Antibody Fv design against the mRNA interferase HigB

Target, HigB from Shigella flexneri: MHLITQKALKDAAEKYPQHKTELVALGNTIAKGYFKKPESLKAVFPSLDNFKYLDKHYVFNVGGNELRVVAMVFFESQKCYIREVMTHKEYDFFTAVHRTKGKK

Starting Fv: VH: EVQLVQSGAEVKKPGSSVKVSCKASGGTFRRLTFSWVRQAPGQGLEWMGVIIIRYDVTNYAQKFQGRVTITADESTSTAYMELSSLRSEDTAVYYCARFEWINGDDLIFYWGQGTLVTVSS VL: NFMLTQPHSVSESPGKTVTISCTRSSGSIKEDDLQWYQQRPGSAPTTVIYENDKRPSGVPDRFSGSIDSSSNSASLTISGLKTEDEADYYCQSLDLSEVSLVFGGGTKLTVL

Folding the sequences together gives this model.
Amino acid sequence: MHLITQKALKDAAEKYPQHKTELVALGNTIAKGYFKKPESLKAVFPSLDNFKYLDKHYVFNVGGNELRVVAMVFFESQKCYIREVMTHKEYDFFTAVHRTKGKK
Amino acid sequence: EVQLVQSGAEVKKPGSSVKVSCKASGGTFRRLTFSWVRQAPGQGLEWMGVIIIRYDVTNYAQKFQGRVTITADESTSTAYMELSSLRSEDTAVYYCARFEWINGDDLIFYWGQGTLVTVSS
Amino acid sequence: NFMLTQPHSVSESPGKTVTISCTRSSGSIKEDDLQWYQQRPGSAPTTVIYENDKRPSGVPDRFSGSIDSSSNSASLTISGLKTEDEADYYCQSLDLSEVSLVFGGGTKLTVL
């Protein structure tokens, strides 16, 4: 799968050096794999969830739930865009913001 | 280096509207979150609403819902608060405050200098 | 929604230590990061504590913040009080679930 926004993971690895190994592994696994559908991706990342408030968005857990990585994934074209790398608190705010926007 | 500069004091009649500006310098405007907070004479700080520019989301305190509109103009790096149907009890100093919501180095609020709005007949 | 309750006023002598409390009415004080602002007469507020216990650059280390889960409260502690510390002090939480801010009622600190 073509990982287009690798800079987001590299920047996060510098900000959270204690999670660098797992962030790098996440990026490499996505880049080297072929994932036909969401279930294929979940088989490799069991904690993967859909993000309820944005279409084609998925959430990866990193560092035993310390970080949330939100990505937009196009299975048809095998493209992945890393949107945000957030702490658990930042992710709760992100969720609340998009829940508010979705009600309009 | 971070600065918020607000528009000057205004005197308004009851029933009119006021629009206060808050020009930001320093940082990346799209990453900013602005809150508007007012303070009536001798009173405490009262939150009015917020704009999250990155996601184009606004949220208002229930007390001001229907009377307040918060907007932003990226081309001028300026946030705005408009309060309509003004009453004498809307006389206050109006502050903008900003912070970077995600990936900011610190979640510190920086405050504008305040804008006095006086509502009198 | 929750409220933050502060004492209306506190006073203490120069060189002494004062503590200003901020009590959360519902939910845990740990759920949302808490800030403290200083406001001198005629001036805009300035941040003295953010994220419960962190000081911005330029704030003296005699200012400290803490939270206490058992009393569901936060405290601003000012040691070595100076006359320049005489101001109004506000606590504030960023309510993440409601995408809003909650302010305490403010505390007037008098340095006698």

Numbering runs sequentially along each chain. Binder residues are marked VH or VL, and unmarked residues belong to HigB. All structures and binding changes here are computational predictions, with none observed by experiment.

The site centers on a HigB helix bearing hydrophobic Phe93, Phe94, Ala96 and Val97, bordered by charged residues including Lys15, Glu84, Lys89 and Glu90. At the start, the hydrophobic patch is covered by VH Ile52, VH Tyr55 and VH Val57 in CDR-H2, VH Trp101 in CDR-H3, and VL Leu96 and VL Val99 in CDR-L3. Salt bridges join VH Arg54 to Glu84 and VL Asp33 to Lys89.

Trial 1, VH Trp101Met, performs like the starting design in silico. The tryptophan lies against Phe93 and Phe94, whereas methionine keeps only Phe93. A flexible hydrophobic side chain seems adequate here, perhaps helped by new CDR-H2 packing against Glu84. The start remains the working design, and mutations carry forward only when they improve on it.

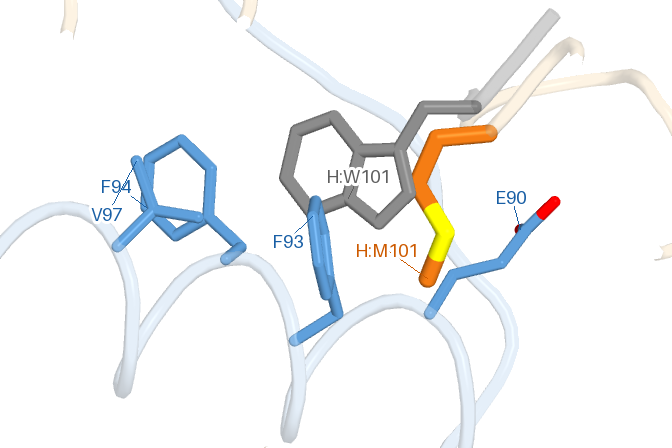
VH Trp101Met, with the old side chain gray, the new one orange, and HigB Glu90, Phe93, Phe94 and Val97 blue. Each close-up shows one of several predicted models, with close polar atoms joined by dashes; the text follows the consensus of the predictions, so the two can differ.

Trial 2, VH Ile53Val/VL Lys30Arg, leaves the prediction essentially unchanged. These conservative swaps in CDR-H2 and CDR-L1 involve residues with no stable HigB contact before or after, which may be why they matter little.

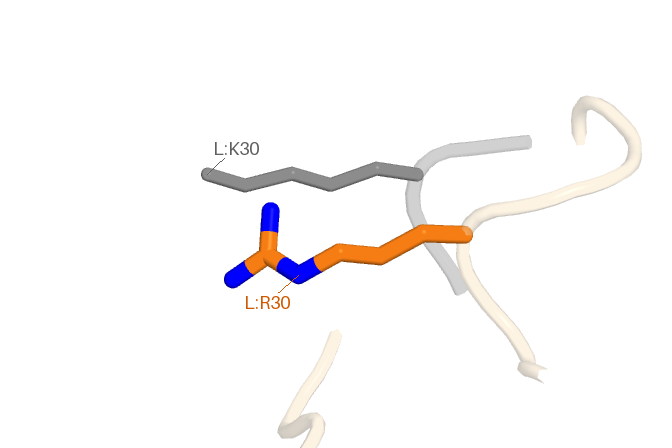
VL Lys30Arg, with no HigB residue near enough to draw.

In trial 3, VH Trp101Met/VL Leu96Trp underperforms in silico. The methionine again gives up Phe94, while the new tryptophan keeps leucine's contact with Phe93 and reaches Lys89. Since VH Trp101Met alone is neutral, the loss points to VL Leu96Trp, at least in this pairing. An indole may be too bulky for that spot.

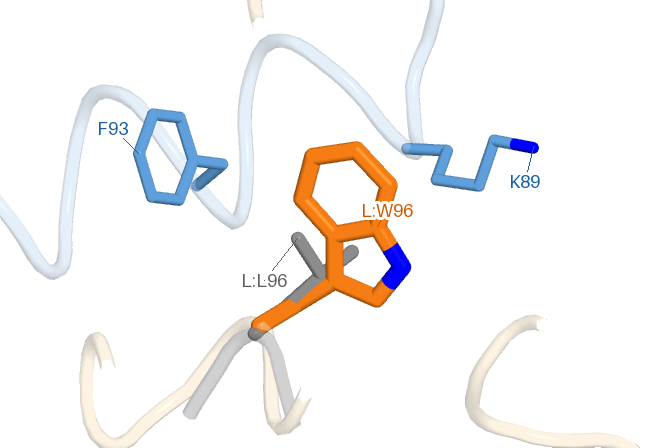
VL Leu96Trp beside HigB Lys89 and Phe93.

Trial 4, VH Asn103His/VL Asp33Gly, comes out level in silico. In CDR-H3, asparagine only grazes Lys15 and Glu90, whereas histidine has a backbone hydrogen bond to Lys15, which also gains a salt bridge with VH Asp105. In CDR-L1, glycine removes the salt bridge to Lys89. The polar gains and losses may cancel.

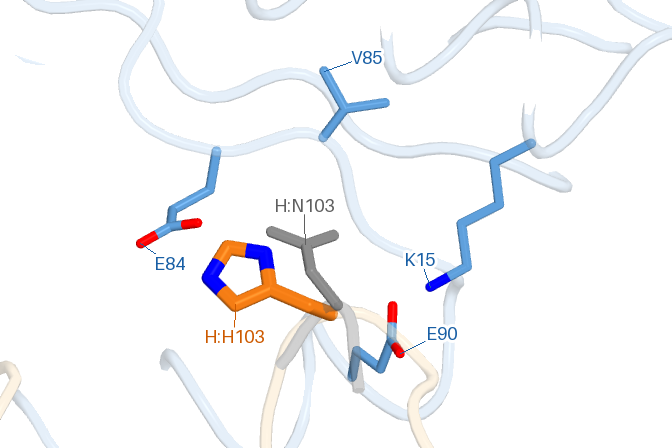
VH Asn103His among HigB Lys15, Glu84, Val85 and Glu90.

Trial 5, VL Asp32Asn/VL Leu96Ile, gives a slight predicted gain. VL position 32 sheds a negative charge without engaging HigB, and isoleucine rests on Phe93 as leucine did. Its branching may fit the ring better, but the contacts do not separate the two mutations. Both enter the working design.

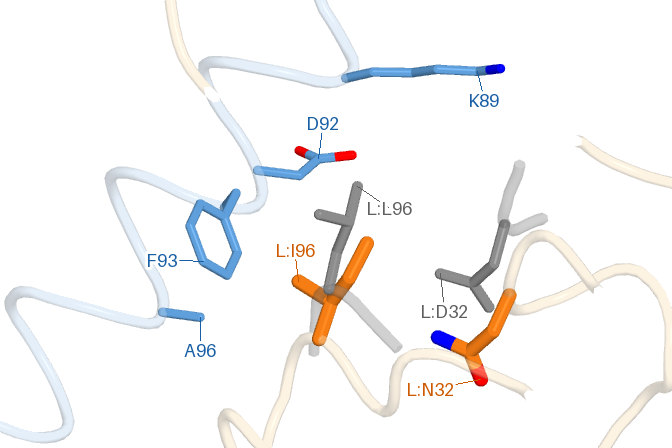
VL Leu96Ile and VL Asp32Asn with HigB Lys89, Asp92, Phe93 and Ala96.

Trial 6, VH Asn103Tyr/VL Ser100Glu, brings a predicted loss. The backbone hydrogen bond at VH position 103, made to Glu90 in the working design, switches to Lys15. VL position 100 stays out of contact. VH Ile102 leaves Met86 and VL Ile96 leaves Phe93, so disturbed hydrophobic packing may be the cost.

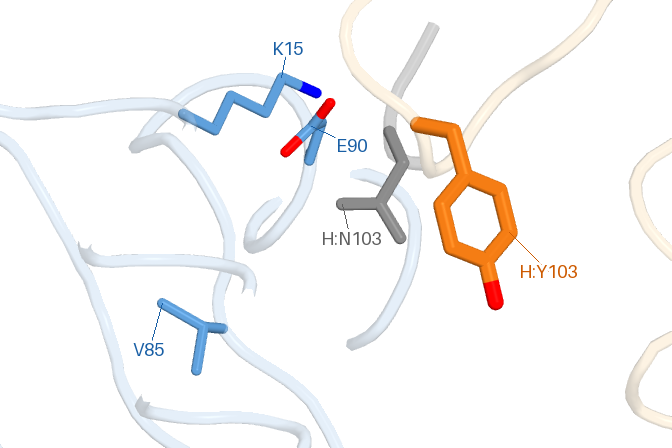
VH Asn103Tyr near HigB Lys15, Val85 and Glu90.

With VH Val57Trp/VL Ser97Tyr, trial 7 underperforms in silico. Tryptophan keeps Val97 but trades Lys101 for packing and a hydrogen bond at Gly102. Tyrosine retains serine's backbone bond to Arg99 and also leans on that residue. Meanwhile VH Tyr55 loses Val97 and Lys101, and VL Val99 loses Val97. New contacts toward HigB's tail seem a poor exchange for central ones.

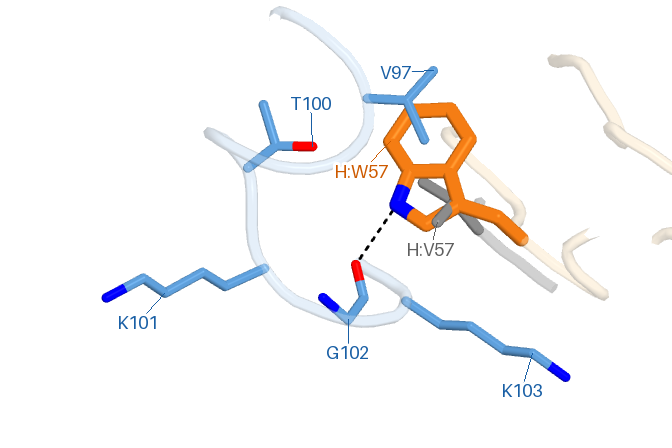
VH Val57Trp with HigB Val97, Thr100, Lys101, Gly102 and Lys103.

Trial 8, VL Val99Met, produces a large predicted loss. Valine sits against Ala96 and Val97, but the methionine variant cannot be placed reliably on HigB, so its contacts are unknown. A short, branched side chain plausibly suits this close approach to the helix better than a long one.

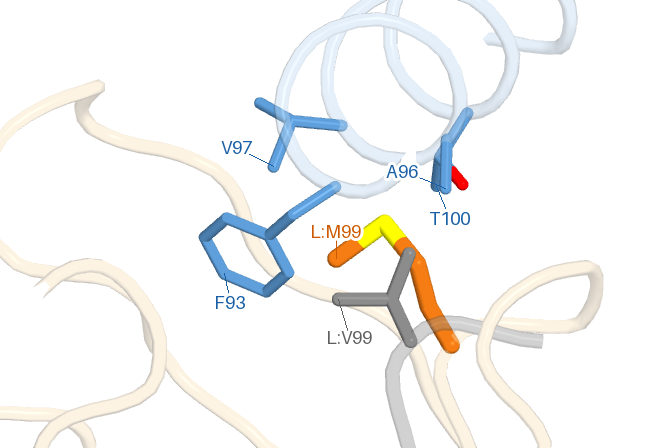
VL Val99Met with HigB Phe93, Ala96, Val97 and Thr100.

Trial 9, VH Phe99Leu/VH Ile102Leu, underperforms the working design in silico. Within CDR-H3, position 99 has no lasting HigB contact either way, and leucine at 102 loses isoleucine's packing against Met86. New hydrogen bonds from the loop to Thr87 apparently do not compensate. Either the lost packing or altered loop support could be responsible.

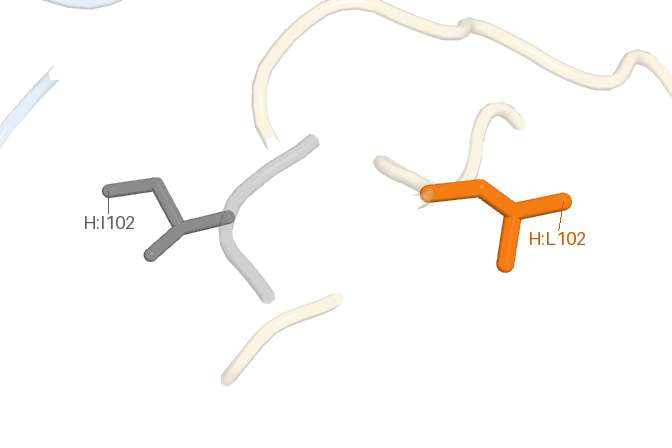
VH Ile102Leu, with the old binder overlaid on the new pose and no HigB residue close enough to show.

For trial 10, VH Ile52Tyr/VL Val99Leu, the result is a predicted loss. Tyrosine adds Phe93 to the existing Val97 contact, and leucine adds Thr100 to Ala96 and Val97, while VH Ile102 comes off Met86. The result fits a preference for a small residue at VL position 99, although the tyrosine may contribute.

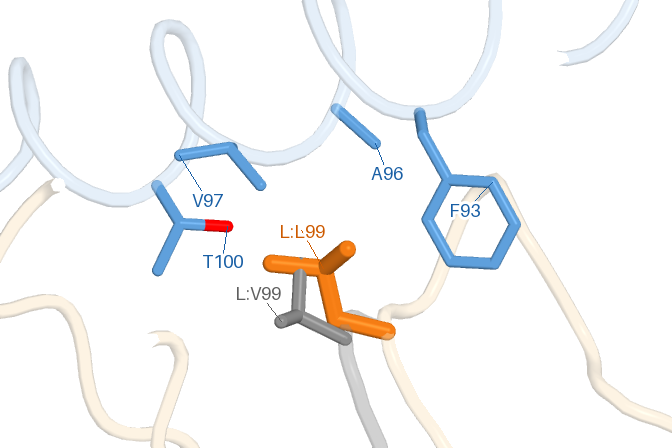
VL Val99Leu beside HigB Phe93, Ala96, Val97 and Thr100.

Trial 11, VH Ile52Phe/VL Ser97Asp, is neutral in silico. Phenylalanine reaches Phe93 as well as Val97, though VH Tyr55 slips off Val97. Aspartate preserves the backbone bond to Arg99 without forming a salt bridge. An aromatic ring thus appears tolerable at VH position 52.

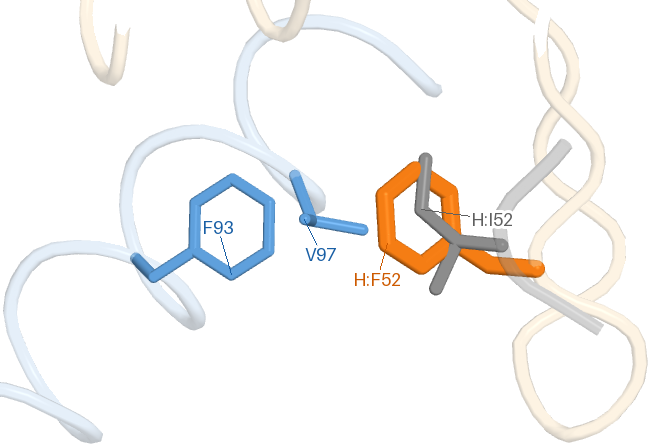
VH Ile52Phe with HigB Phe93 and Val97.

Trial 12, VH Thr28Ile/VL Asp33Gly, shows no clear predicted change. VH position 28, in CDR-H1, remains off the interface. Glycine again forfeits the Lys89 salt bridge, while VH Trp101 gains packing against Lys89 and Glu90. The bridge may be worth little, as is common for ion pairs exposed to water.

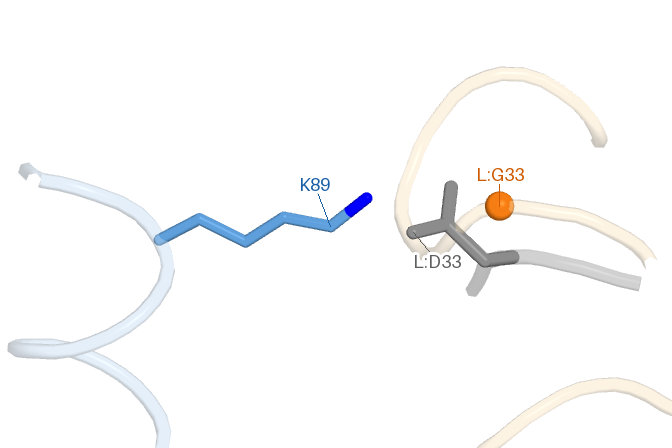
VL Asp33Gly near HigB Lys89.

In trial 13, VH Asn59His/VL Ser97Gln leads to a predicted loss. Histidine in CDR-H2 meets Thr100 as asparagine did, but glutamine loses the backbone bond to Arg99. The Fv shifts, taking VH Tyr55 off Val97 and Lys101 and VH Trp101 off Phe93. That displacement probably matters, though neither mutation can be singled out.

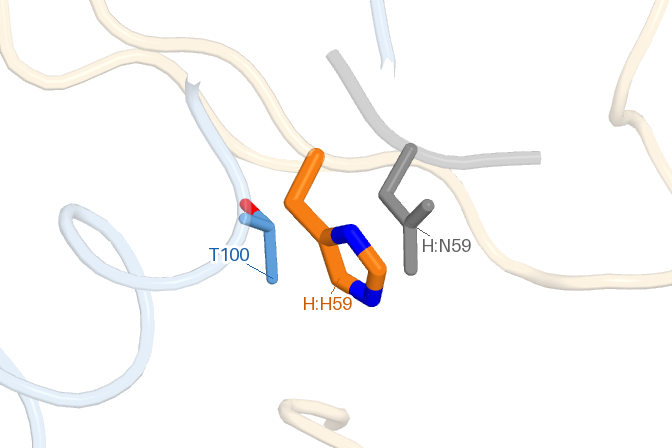
VH Asn59His next to HigB Thr100.

Trial 14, VL Glu31Asp/VL Asp33Gly, matches the working design in silico. The Lys89 salt bridge disappears, and VL position 31, previously out of contact, only brushes that lysine. VH Arg54 gains a hydrogen bond to the Arg83 backbone. Again the bridge looks dispensable.

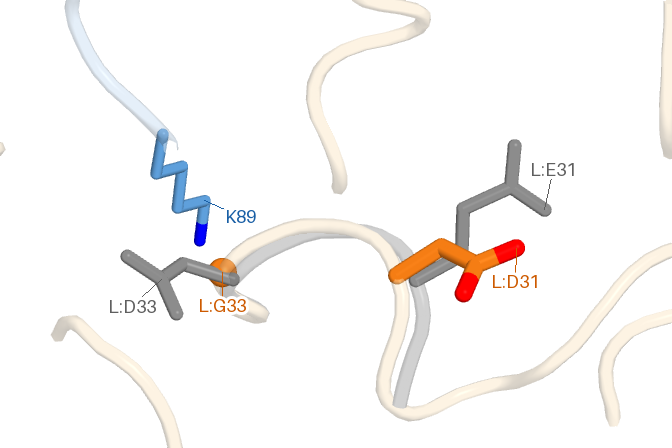
VL Asp33Gly and VL Glu31Asp near HigB Lys89, with the old binder overlaid on the new pose.

Trial 15, VH Arg30Ser/VH Glu100Met, outperforms the working design in silico. Neither position, in CDR-H1 and CDR-H3 respectively, contacts HigB steadily before or after, but VH Gly104 gains a backbone hydrogen bond to Glu90. Replacing these charged side chains may help the loops settle, though their separate effects are unknown. Both mutations carry forward.

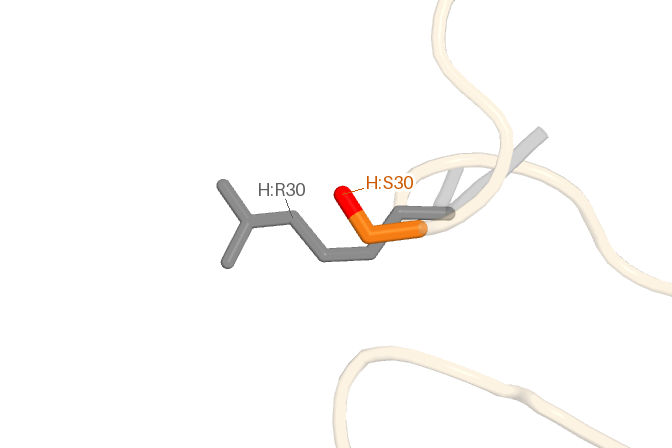
VH Arg30Ser, with no HigB residue within drawing range.

Trial 16, VH Ile52Leu/VH Asp106Leu, underperforms by a wide margin in silico. Leucine at VH position 52 keeps the current contacts with Phe93 and Val97, and VH position 106 engages HigB in neither form. Elsewhere, VH Tyr55 loses Val97, VL Ile96 loses Phe93, and the backbone bond to Lys15 passes from VH Asn103 to VH Ile102. A reshaped CDR-H3 is one possible cause.

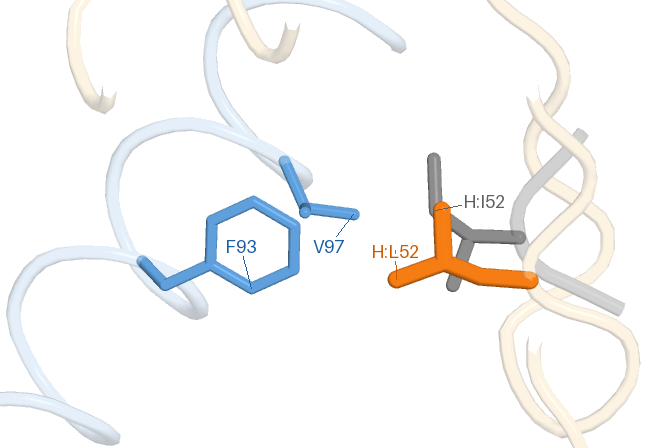
VH Ile52Leu beside HigB Phe93 and Val97.

Trial 17, VH Leu32Gln/VL Asn32Asp, makes little predicted difference. Neither position holds a contact with HigB before or after. CDR-H3 rearranges, with VH Met100 and VH Ile102 covering Phe93 in place of VH Trp101, perhaps an even trade. Restoring the VL aspartate at no evident cost hints that it mattered little in trial 5.

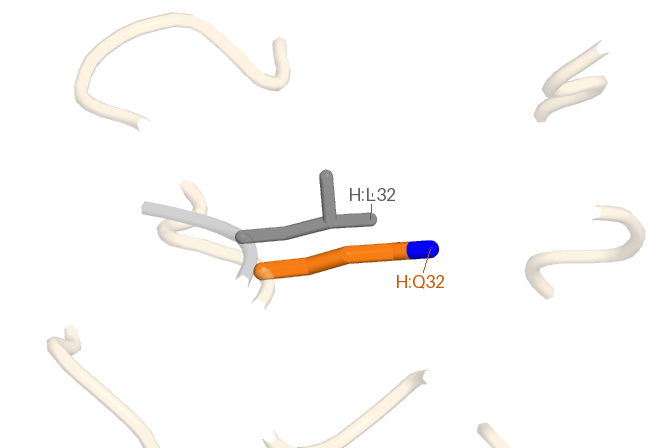
VH Leu32Gln, with no HigB residue close enough to appear.

Trial 18, VH Ile52Val/VH Tyr55Val, yields a predicted loss. Valine at VH position 52 still meets Phe93 and Val97. At VH position 55, valine keeps Val97, His98 and the backbone bond to Lys101, but loses tyrosine's hydrogen bond to Glu84 and its packing against Glu84 and Phe94. The missing ring and hydroxyl are the likelier cause, although that mutation is not tested alone.

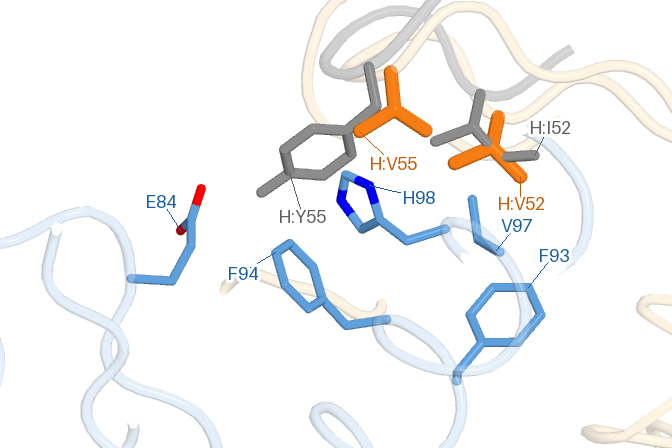
VH Tyr55Val and VH Ile52Val with HigB Glu84, Phe93, Phe94, Val97 and His98.

Trial 19, VL Leu34Ile, gives a predicted gain and joins the working design. Neither side chain at this CDR-L1 position makes a stable HigB contact, so direct contacts do not explain the result. Isoleucine may alter packing within the Fv beneath the binding loops.

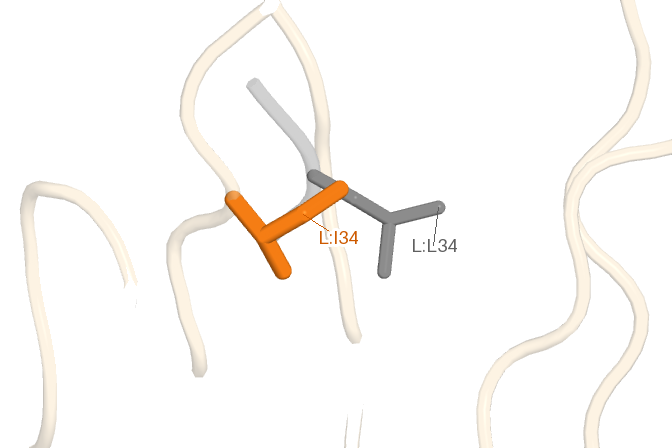
VL Leu34Ile, with no HigB residue near enough to show.

The best design carries VH Arg30Ser/VH Glu100Met and VL Asp32Asn/VL Leu34Ile/VL Leu96Ile. It far outperforms the start in silico, and its interface is predicted with moderate confidence.

Final Fv: VH: EVQLVQSGAEVKKPGSSVKVSCKASGGTFSRLTFSWVRQAPGQGLEWMGVIIIRYDVTNYAQKFQGRVTITADESTSTAYMELSSLRSEDTAVYYCARFMWINGDDLIFYWGQGTLVTVSS VL: NFMLTQPHSVSESPGKTVTISCTRSSGSIKENDIQWYQQRPGSAPTTVIYENDKRPSGVPDRFSGSIDSSSNSASLTISGLKTEDEADYYCQSLDISEVSLVFGGGTKLTVL

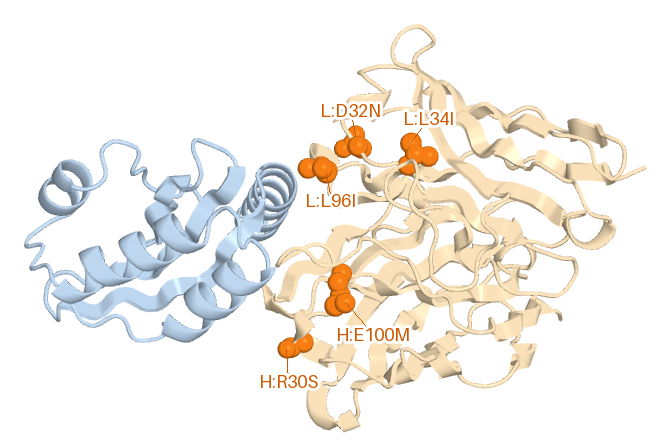
The whole final complex, with HigB pale blue, the Fv pale orange, and side chains that differ from the start as orange spheres.

The predictions favor close hydrophobic cover of Phe93, Phe94, Ala96 and Val97. Compact, branched side chains suit VL positions 96 and 99 and VH positions 52 and 57, while VH position 101 accepts tryptophan or methionine. Tyrosine appears preferred at VH position 55, where its ring lies along the helix and it hydrogen bonds to Glu84. VH Ile102 extends the packing to Met86.

Around that core, the favored design pairs VH Arg54 with Glu84 and VH Asp105 with Lys15, and makes backbone hydrogen bonds from CDR-H3 to Lys15 and Glu90 and from VL Ser97 to Arg99. The Lys89 salt bridge appears optional. The clearest predicted gains come from residues outside direct contact: VH Ser30 together with VH Met100, and VL Ile34. The predictions argue against longer side chains at VL position 99, a bulky ring at VL position 96, and mutations that add peripheral contacts while loosening the hold on Phe93 and Val97.